The target is a type II toxin-antitoxin system RelE/ParE family toxin from Nocardiopsis, and the binder is an antibody Fv with a heavy and a light chain, each numbered sequentially.

Target sequence: MYKVDFDDVAKEQLRELPEHLRPPLAALMDLLELQPWSGAPYNRARPDANIRVHSLGEESQCSVIYLIVDHLELVEILRIIWVD

Starting design, heavy then light: VH: QVQLVQSGAEVKKPGSSVKVSCKASGYTLTYSLLNWVRQAPGQGLEWIGQIIPLIGYKNYNAKFQGRVTITVDKSTTTAYMELSSLRSEDTAVYFCAGWLRKKGGPNFVYWGQGTTVTVSS VL: DIQMTQSPSSLSASVGDRVTITCKASQDIHKNLAWYQQKPGKAPKFLIYYGDRRAWGVPDRFSGSGSGTDFTLTISSLQPEDFATYFCQQYRSSTSTFGQGTKLEIK

Computed backbone of the complex, before any changes:
Amino acid sequence: MYKVDFDDVAKEQLRELPEHLRPPLAALMDLLELQPWSGAPYNRARPDANIRVHSLGEESQCSVIYLIVDHLELVEILRIIWVD
Amino acid sequence: QVQLVQSGAEVKKPGSSVKVSCKASGYTLTYSLLNWVRQAPGQGLEWIGQIIPLIGYKNYNAKFQGRVTITVDKSTTTAYMELSSLRSEDTAVYFCAGWLRKKGGPNFVYWGQGTTVTVSS
Amino acid sequence: DIQMTQSPSSLSASVGDRVTITCKASQDIHKNLAWYQQKPGKAPKFLIYYGDRRAWGVPDRFSGSGSGTDFTLTISSLQPEDFATYFCQQYRSSTSTFGQGTKLEIK
């Protein structure tokens, strides 16, 4: 199974994450452990790239950008970006 | 006790729609990765789509894109799969299946009992 | 879509036998493979996930192996209740697909 981790920038963003987004983020982390390739490509010109994006919320008000490292069985969350 | 209980068998005419329900008890659908799968008579399993209501995530098999809608009513803990423009080849048993994370990892998939949908003229 | 091909389509074996069923993916799926058991008229039962991890409550005689494109389900000592059809499923891509099934008949 993949382990989900946060890079240093994402850790800072997580500290500031609004409370209502924390349960959706936890559910996303469960999905990433199971199906990390379910996210959209970060760069549409590179559909096979291991940098992916998921949106959270009914209006996609939060974007989670992450990196898949298959040989380490690791998902690294790089950025958490939201609109208040 | 976790259970997924589905609605009863349906007989439909070509061109109509069917909406199959899947009621959860013993856990919350809101957090779950819920899948819909069908099995035509004497055939294998075919994945239709999935939903995680809490994050607003849905994903459909392209074969069904435009004809299928998967939803969850949080107040009744019931999931729905609606398939429109029915054809005879849509005759199948339709299953809902929840992928649940237990403490210590995602260890279990619970299946509904199946709903037989027959499309005939 | 990623195509999953199972071998054999059917097999017959005796109680106590070691049985091996294979599943081949049309492209690399890493370890994102599950195995299911289905008896006639019943919903499938979850056996193995992530290629080699047993689901909760699955007997030790069931084991999975493989990575990439080639995967194996092994039943080390066949029991009468193991008569069923077995399916593999890839969940690597966002569109999941199943193998066509392997029917295991007990002599």
């Amino acid at each position: 199974m993949y382990k989900v981790d946060f890079d240093d920038v994402a850790k800072e963003q997580l500290r500031e994450l609004p409370e209502h987004l924390r349960p959706p983020l936890a559910a996303l982390m469960d999905l990433l452990e199971l199906q990390p390739w379910s996210g959209a490509p970060y760069n549409r010109a590179r559909p096979d790239a291991n940098i992916r994006v998921h949106s959270l919320g009914e209006e996609s008000q939060c974007s989670v950008i992450y990196l898949i490292v298959d040989h380490l069985e690791l998902v690294e969350i790089l950025r958490i970006i939201w609109v208040d | 006790q976790v259970q997924l209980v589905q609605s009863g068998a349906e007989v439909k005419k070509p061109g109509s729609s069917v909406k199959v329900s899947c009621k959860a008890s013993g856990y919350t659908l809101t957090y779950s990765l819920l899948n819909w799968v069908r099995q035509a008579p004497g055939q294998g399993l075919e994945w239709i789509g999935q939903i995680i209501p809490l994050i607003g995530y849905k994903n459909y098999n392209a074969k069904f894109q435009g004809r299928v809608t998967i939803t969850v009513d949080k107040s009744t803990t019931t999931a729905y799969m609606e398939l429109s423009s029915l054809r005879s080849e849509d005759t199948a048993v339709y299953f809902c299946a929840g992928w649940l994370r237990k403490k210590g990892g995602p260890n279990f998939v619970y299946w509904g009992q199946g709903t037989t949908v027959t499309v005939s003229s | 879509d990623i195509q999953m091909t199972q071998s054999p389509s059917s097999l017959s074996a005796s109680v106590g036998d070691r049985v091996t069923i294979t599943c081949k993916a049309s492209q690399d799926i890493h370890k994102n493979l599950a195995w299911y058991q289905q008896k006639p008229g019943k919903a499938p039962k979850f056996l193995i996930y992530y290629g080699d991890r047993r689901a909760w409550g699955v007997p030790d005689r069931f084991s999975g192996s493989g990575s990439g494109t080639d995967f194996t389900l092994t039943i080390s000592s066949l029991q009468p209740e193991d008569f069923a059809t077995y399916f593999c499923q890839q969940y690597r891509s966002s569109t999941s697909t199943f193998g066509q099934g392997t029917k295991l008949e007990i002599k």

Everything below is computed, not measured: the structures are modelled, and each change in binding reflects how a structure prediction model rates that variant's interface.

## Round 1: heavy L54A

Problem: Leu54 sits in CDR-H2 of the heavy chain. The edit L54A trims it to a small methyl group. What happens to predicted binding?

Solution: Predicted affinity stays about the same, so the best design so far is still the starting one. Heavy Leu54 packs against the target's Pro23 and Pro24, while Ala54 only grazes Pro24. Meanwhile heavy Tyr31 picks up contacts with target Pro23 and Ala27, which may make up for the lost bulk.

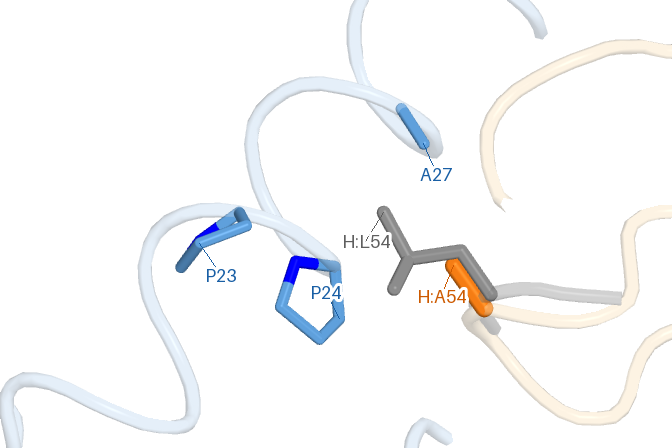
Close-up of heavy L54A with target residues Pro23, Pro24 and Ala27; the old side chain is gray, the new one orange and the target blue. Here and below, any dashes link polar atoms that lie close in one sampled model; the discussion ignores those that don't recur across predictions.

## Round 2: heavy Q50L and light R92F

Problem: Two edits arrive together. In CDR-H2, heavy Q50L swaps a polar side chain for an oily one; in CDR-L3, light R92F swaps a positive charge for an aromatic ring. Does the pair help or hurt?

Solution: The pair is expected to be a much weaker binder, and neither edit is kept. Before, heavy Gln50 hydrogen-bonds to target Gln35, and light Arg92 forms a salt bridge with target Asp70, hydrogen-bonds to Tyr2 and packs on Trp37. Afterwards the model cannot place either new side chain with confidence. Losing the positive charge opposite Asp70 is a likely factor, but the round cannot separate the two edits.

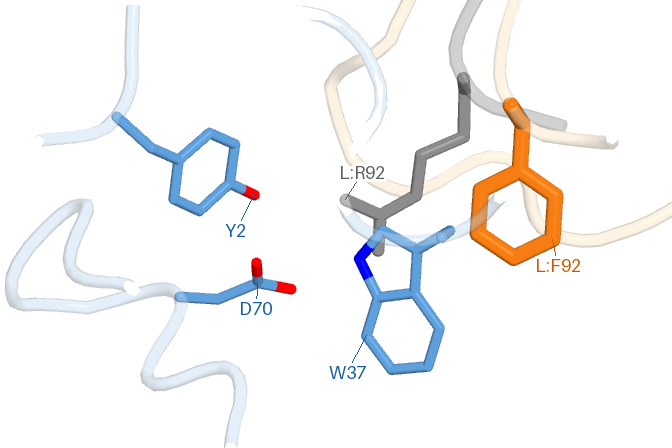
Close-up of light R92F with target residues Tyr2, Trp37 and Asp70.

## Round 3: light Y91W

Problem: Tyr91 lies in CDR-L3. The edit Y91W keeps an aromatic side chain but makes it larger. Is the extra size useful?

Solution: The calculation sees no real difference, and Tyr91 stays. Light Tyr91 packs on target Leu34 and Gln35, and its backbone hydrogen-bonds to Gln35. Trp91 keeps only the packing on Gln35. Three light-chain contacts also vanish: His30 with Tyr2, Asn32 with the backbone of Leu34, and the Tyr50 hydrogen bond to Glu73. These losses would suggest a weaker binder, so the contacts do not explain the level result.

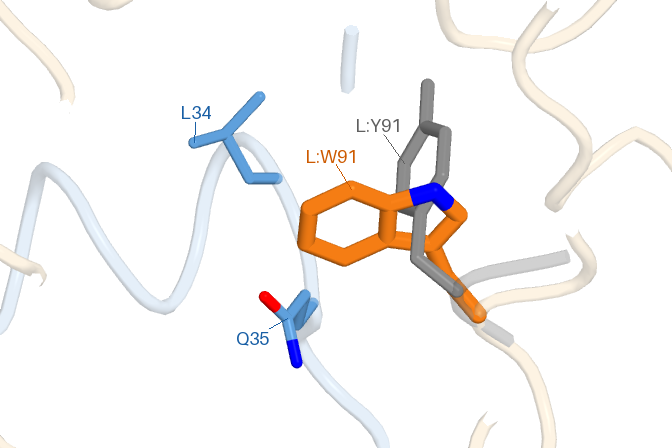
Close-up of light Y91W with target residues Leu34 and Gln35.

## Round 4: heavy I55V

Problem: Ile55 is another CDR-H2 residue. The edit I55V removes a single carbon and stays oily. Can so small a change matter?

Solution: It can: predicted affinity decreases, and Ile55 is retained. Heavy Ile55 packs on target Pro24, Leu28 and Leu56. Val55 makes only slight contact with Leu28, Ser55 and Leu56, and the heavy Gln50 hydrogen bond to target Gln35 is lost as well. The shorter side chain probably fills this greasy patch less well.

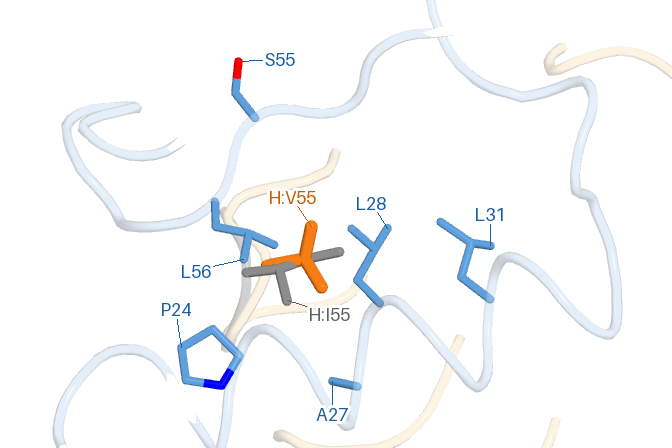
Close-up of heavy I55V with target residues Pro24, Ala27, Leu28, Leu31, Ser55 and Leu56.

## Round 5: light Y49Q and light R92E

Problem: Both edits are in the light chain. Y49Q replaces a framework aromatic with a polar side chain, and R92E reverses the charge in CDR-L3. What does the model make of them?

Solution: The double variant is strongly disfavored by the calculation, and the best design so far is unchanged. Light Tyr49 packs on target Met1, and light Arg92 has its salt bridge with Asp70 plus contacts to Tyr2 and Trp37. Neither replacement is confidently placed. A negative Glu92 would be expected to repel the negative Asp70, though Y49Q may share the blame.

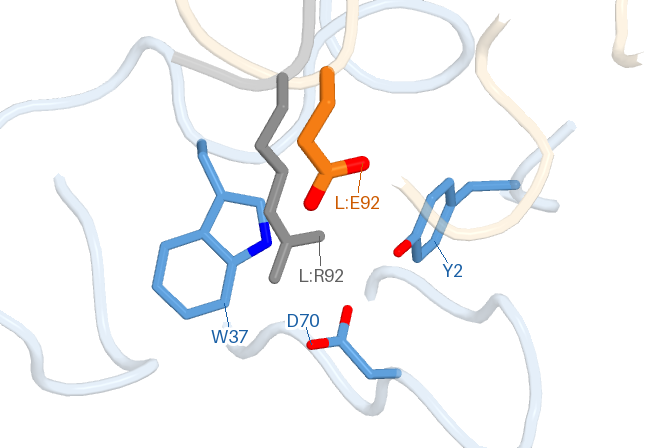
Close-up of light R92E with target residues Tyr2, Trp37 and Asp70.

## Round 6: light K31G

Problem: Lys31 belongs to CDR-L1. The edit K31G deletes its long, charged side chain. How much does binding depend on it?

Solution: Enough to notice: K31G is expected to be a weaker binder, and Lys31 stays. Light Lys31 forms a salt bridge with target Glu73, while Gly31 holds no lasting contact. Nearby light-chain contacts go too: His30 with Tyr2, Asn32 with the backbone of Leu34, and Arg53 with Met1. Losing a positive charge opposite Glu73 is the simplest inference.

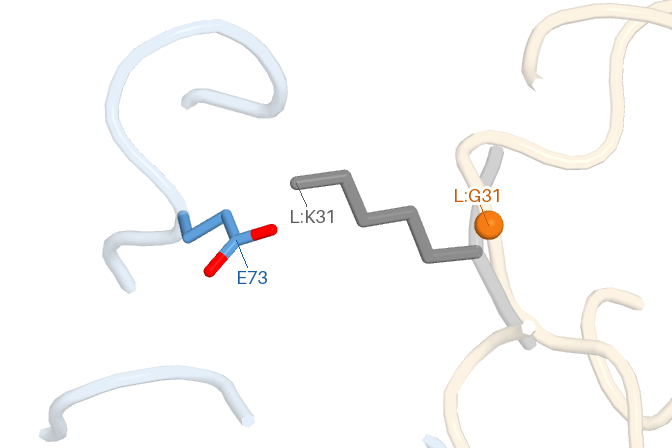
Close-up of light K31G with target residue Glu73.

## Round 7: light Y91D

Problem: CDR-L3 position 91 returns, this time with Y91D, which exchanges an aromatic ring for a small, negatively charged group. Does the site accept it?

Solution: Predicted affinity falls, and Tyr91 remains. Asp91 still packs on target Gln35 but loses Leu34 and the backbone hydrogen bond to Gln35. The light His30 and Asn32 contacts with Tyr2 and Leu34 disappear, while light Arg53 gains a salt bridge with Glu73. Trp91 suffered similar losses without a penalty, so the likelier culprit is the charge, or the missing ring.

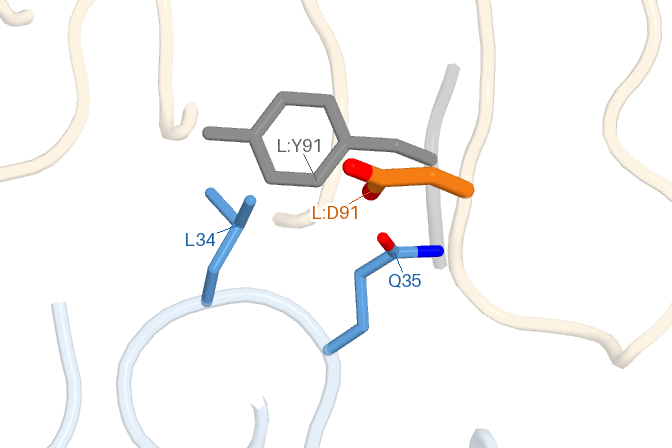
Close-up of light Y91D with target residues Leu34 and Gln35.

## Round 8: light Y49M and light Y50W

Problem: Two neighboring light-chain tyrosines change at once. Y49M, in the framework, gives a flexible oily side chain; Y50W, in CDR-L2, gives a larger aromatic. Is the pair an improvement?

Solution: The pair is favored by the calculation, and both edits are carried forward in a new best design so far. Trp50 keeps Tyr50's packing on target Met1, Tyr2 and Glu73 but gives up its hydrogen bond to Glu73, which light His30 now makes instead. Met49 touches Met1 and Leu34 only lightly, where Tyr49 packed on Met1. His30 packing on Tyr2 and Arg53 packing on Met1 are lost. This looks like a trade, so the contacts do not explain the gain, and neither edit can claim it.

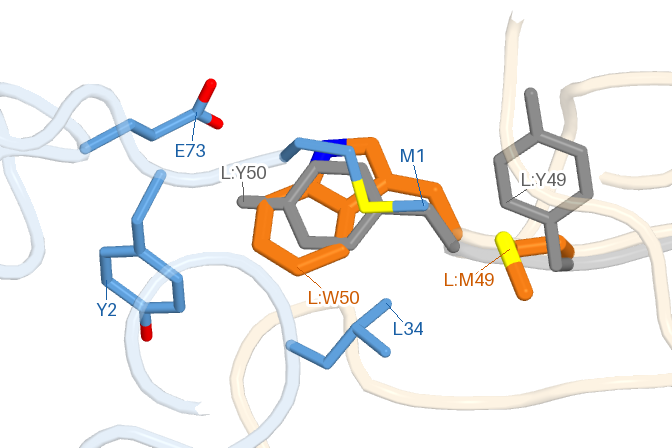
Close-up of light Y50W and light Y49M with target residues Met1, Tyr2, Leu34 and Glu73.

## Round 9: heavy I52V

Problem: Ile52 is in CDR-H2. The edit I52V makes the same one-carbon trim tried at heavy position 55. Does it have the same effect?

Solution: It does not: predicted affinity rises, and Val52 joins the best design so far. Val52 still packs on target Leu31, just as Ile52 did. Around it, heavy Tyr57 gains contact with Ser38 and heavy Asn107 with Leu34, while light Tyr91 stops packing on Gln35. The new neighboring contacts may contribute, but the reason is not clear-cut.

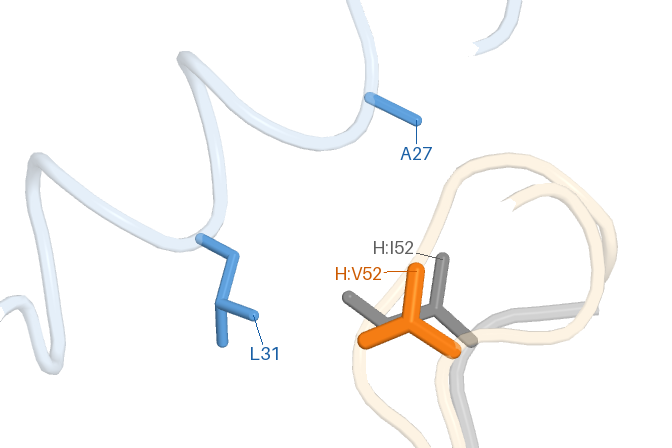
Close-up of heavy I52V with target residues Ala27 and Leu31.

## Round 10: heavy Y57F and light W50Y

Problem: Heavy Y57F, in CDR-H2, removes only a hydroxyl. Light W50Y, in CDR-L2, restores the starting residue. Where does predicted binding go?

Solution: Nowhere much; the two variants rate about equally, and neither edit is adopted. Phe57 packs on target Leu31, Ser38 and His54 exactly as Tyr57 does. Tyr50 keeps Trp50's packing and regains the hydrogen bond to Glu73, while light His30 loses its own. Elsewhere, the light Tyr91 backbone hydrogen bond to Gln35 goes, and heavy Leu33 gains packing there. The ring at 57 seems to matter more than its hydroxyl, although paired edits can mask each other.

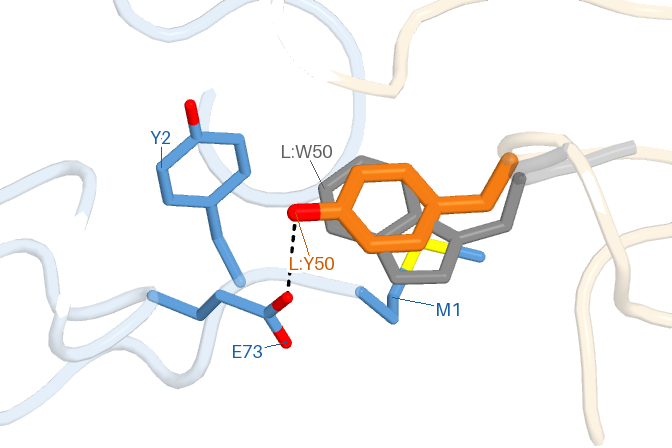
Close-up of light W50Y with target residues Met1, Tyr2 and Glu73.

## Round 11: heavy L54V and light R92G

Problem: Heavy L54V shortens an oily CDR-H2 side chain, and light R92G removes the CDR-L3 arginine side chain entirely. What is the combined effect?

Solution: Predicted affinity drops sharply, and both edits are set aside. Heavy Leu54 packs on target Pro23, Pro24 and Ala27; Val54 keeps only Pro24. Light Arg92 loses its salt bridge with Asp70 and its hydrogen bond to Tyr2, leaving Gly92 just brushing Trp37. Light Lys31 also loses its salt bridge with Glu73. The missing charge at 92 is a plausible main cause, but L54V is not cleared.

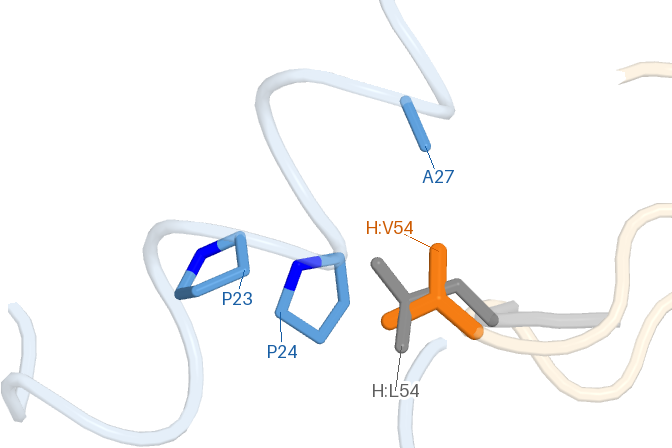
Close-up of heavy L54V with target residues Pro23, Pro24 and Ala27.

## Round 12: light R53L and light Y91H

Problem: Light R53L, in CDR-L2, trades charge for oil. Light Y91H, in CDR-L3, puts a smaller, more polar ring at position 91. Is this pair tolerated?

Solution: Not fully: the variant is expected to be a weaker binder, and the best design so far stands. Light Arg53 only skims target Met1, and Leu53 finds no stable contact. His91 preserves the backbone hydrogen bond to Gln35. Light Asn32 loses its hydrogen bond to the backbone of Leu34. These modest changes do not fully explain the drop or assign it to one edit.

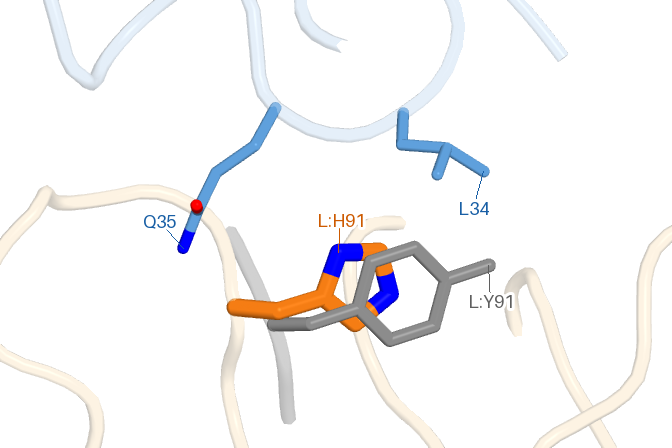
Close-up of light Y91H with target residues Leu34 and Gln35.

## Round 13: heavy L33D and heavy I55F

Problem: Heavy L33D puts a negative charge into CDR-H1, and heavy I55F puts a bulky ring into CDR-H2. Can the interface absorb both?

Solution: The calculation disfavors the pair heavily, and neither is kept. Heavy Leu33 packs on target Leu31; Asp33 turns to Gln35 instead, with a hydrogen bond and packing. Phe55 keeps Leu28 and Leu56 and adds Leu31 and His54, but drops Pro24 and Ala27. Heavy Gln50, Val52 and Leu54 lose contacts with Gln35, Leu31 and Pro23. A charge beside oily Leu31 is a reasonable suspect, but the edits are not separated.

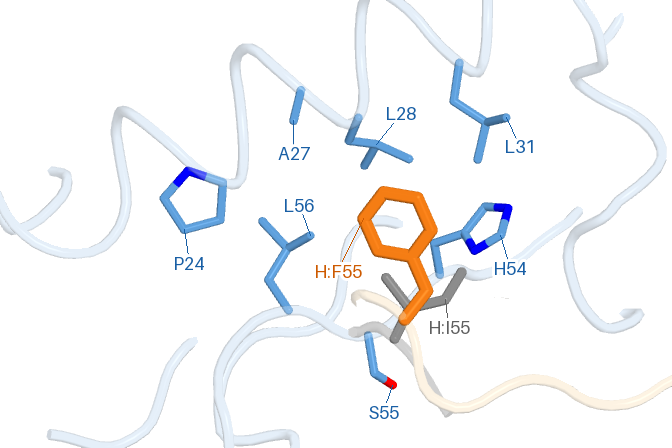
Close-up of heavy I55F, with the old binder laid onto the new pose, and target residues Pro24, Ala27, Leu28, Leu31, His54, Ser55 and Leu56.

## Round 14: heavy V52F and heavy R101F

Problem: Two heavy-chain positions become phenylalanine. V52F enlarges the CDR-H2 residue adopted earlier, and R101F removes a positive charge from CDR-H3. Do the rings repay the change?

Solution: Predicted affinity increases, and both edits enter the best design so far. Phe52 packs on target Ala27 as well as Leu31. Phe101 gives up Arg101's salt bridge with Glu33 and packs on Asp30 and Leu34. Heavy Tyr31 now packs on Ala27 and Asp30 and hydrogen-bonds to Asp30, while Leu54 and Ile55 let go of Pro24, and Ile55 of Leu56. More aromatic surface against this helix may explain the gain, which belongs to the pair.

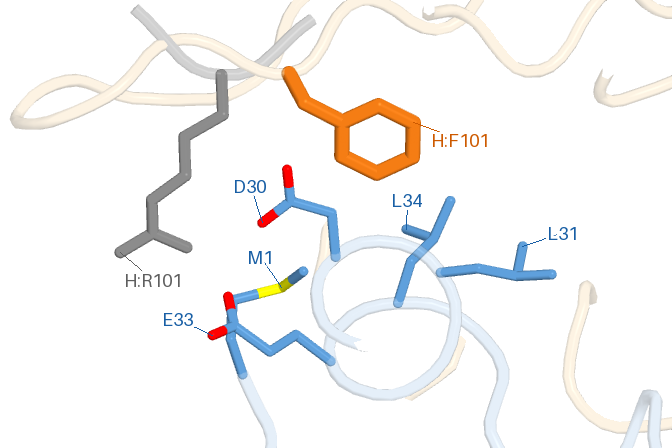
Close-up of heavy R101F with target residues Met1, Asp30, Leu31, Glu33 and Leu34.

## Round 15: heavy Y57R and heavy F101Y

Problem: Heavy Y57R replaces a CDR-H2 ring with a long, charged chain, and heavy F101Y adds a hydroxyl to the new CDR-H3 ring. How does the model respond?

Solution: It predicts a much weaker binder, so Tyr57 and Phe101 stay. Heavy Tyr57 packs on target Leu31 and His54; Arg57 loses Leu31 and makes only faint contacts around Ser38, Gly39, Ala40, Val53 and His54. Tyr101 keeps Asp30 and Leu34 and adds Leu31. Heavy Tyr31 loses its contacts with Asp30. Trading a ring for a charge at 57 is the likelier problem, but not a proven one.

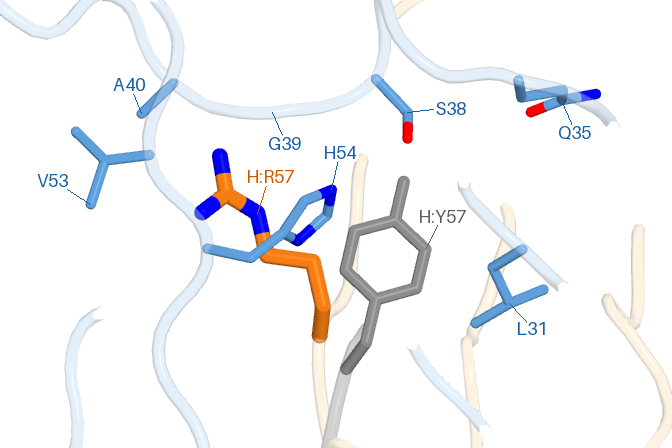
Close-up of heavy Y57R with target residues Leu31, Gln35, Ser38, Gly39, Ala40, Val53 and His54.

## Round 16: light H30N and light W50Y

Problem: Light H30N, in CDR-L1, swaps a ring for a small polar group, while light W50Y tries tyrosine in CDR-L2 again. Does the balance shift?

Solution: Predicted affinity is essentially unchanged, and the best design so far keeps His30 and Trp50. His30 packs on and hydrogen-bonds to target Glu73; Asn30 hydrogen-bonds to Tyr2 instead. Tyr50 gives up packing on Tyr2 but gains hydrogen bonds to Glu73 and to the backbone of Met1. Light Lys31 loses its salt bridge with Glu73, and Asn32 its bond to the backbone of Leu34. New polar contacts may offset the lost ones.

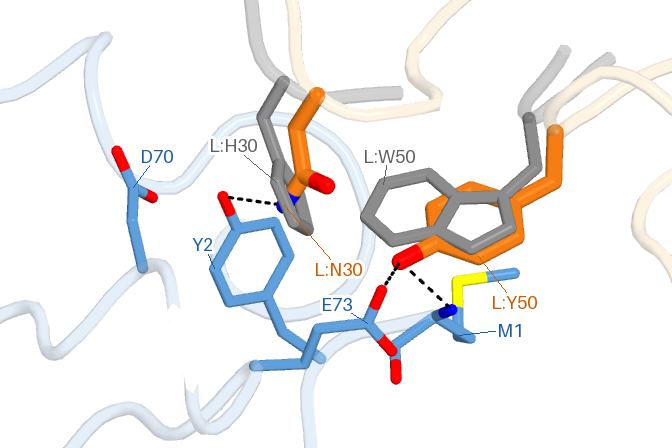
Close-up of light W50Y and light H30N with target residues Met1, Tyr2, Asp70 and Glu73.

## The final design

The best design overall is the one from Round 14. It differs from the start by heavy I52F and R101F and light Y49M and Y50W, and is predicted to bind far more strongly.

Final design, heavy then light: VH: QVQLVQSGAEVKKPGSSVKVSCKASGYTLTYSLLNWVRQAPGQGLEWIGQIFPLIGYKNYNAKFQGRVTITVDKSTTTAYMELSSLRSEDTAVYFCAGWLFKKGGPNFVYWGQGTTVTVSS VL: DIQMTQSPSSLSASVGDRVTITCKASQDIHKNLAWYQQKPGKAPKFLIMWGDRRAWGVPDRFSGSGSGTDFTLTISSLQPEDFATYFCQQYRSSTSTFGQGTKLEIK

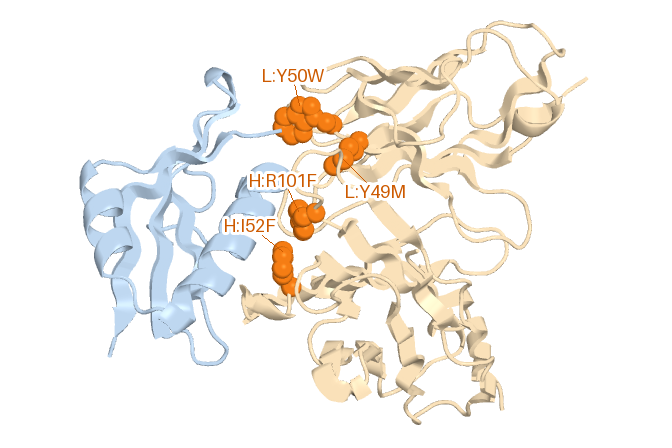
The whole final complex, with the target pale blue, the binder pale orange and the side chains that differ from the start shown as orange spheres.

## What this target wants from a binder

The predictions favor an oily, partly aromatic heavy chain against the target's Ala27, Leu28, Leu31 and Leu34. Position 55 wants isoleucine: valine alone is worse, and phenylalanine fails alongside L33D. Position 52 accepts valine, and phenylalanine does well there together with Phe101. Position 57 appears to need a ring, with or without a hydroxyl. Position 54 is more forgiving, since alanine alone costs nothing. An acid at 33 or an arginine at 57 is best avoided, though each was tried only with a partner.

The light chain supplies charge. Arg92 faces Asp70, and all three replacements, neutral or acidic, come with large predicted losses, though always beside another edit. Lys31 facing Glu73 is worth keeping, although Round 16 loses that salt bridge without a penalty. Position 91 favors a large aromatic: tryptophan matches tyrosine, aspartate is worse, and histidine is doubtful. Position 50 takes tryptophan or tyrosine against Met1 and Glu73, and Met49 is favored only as part of a pair.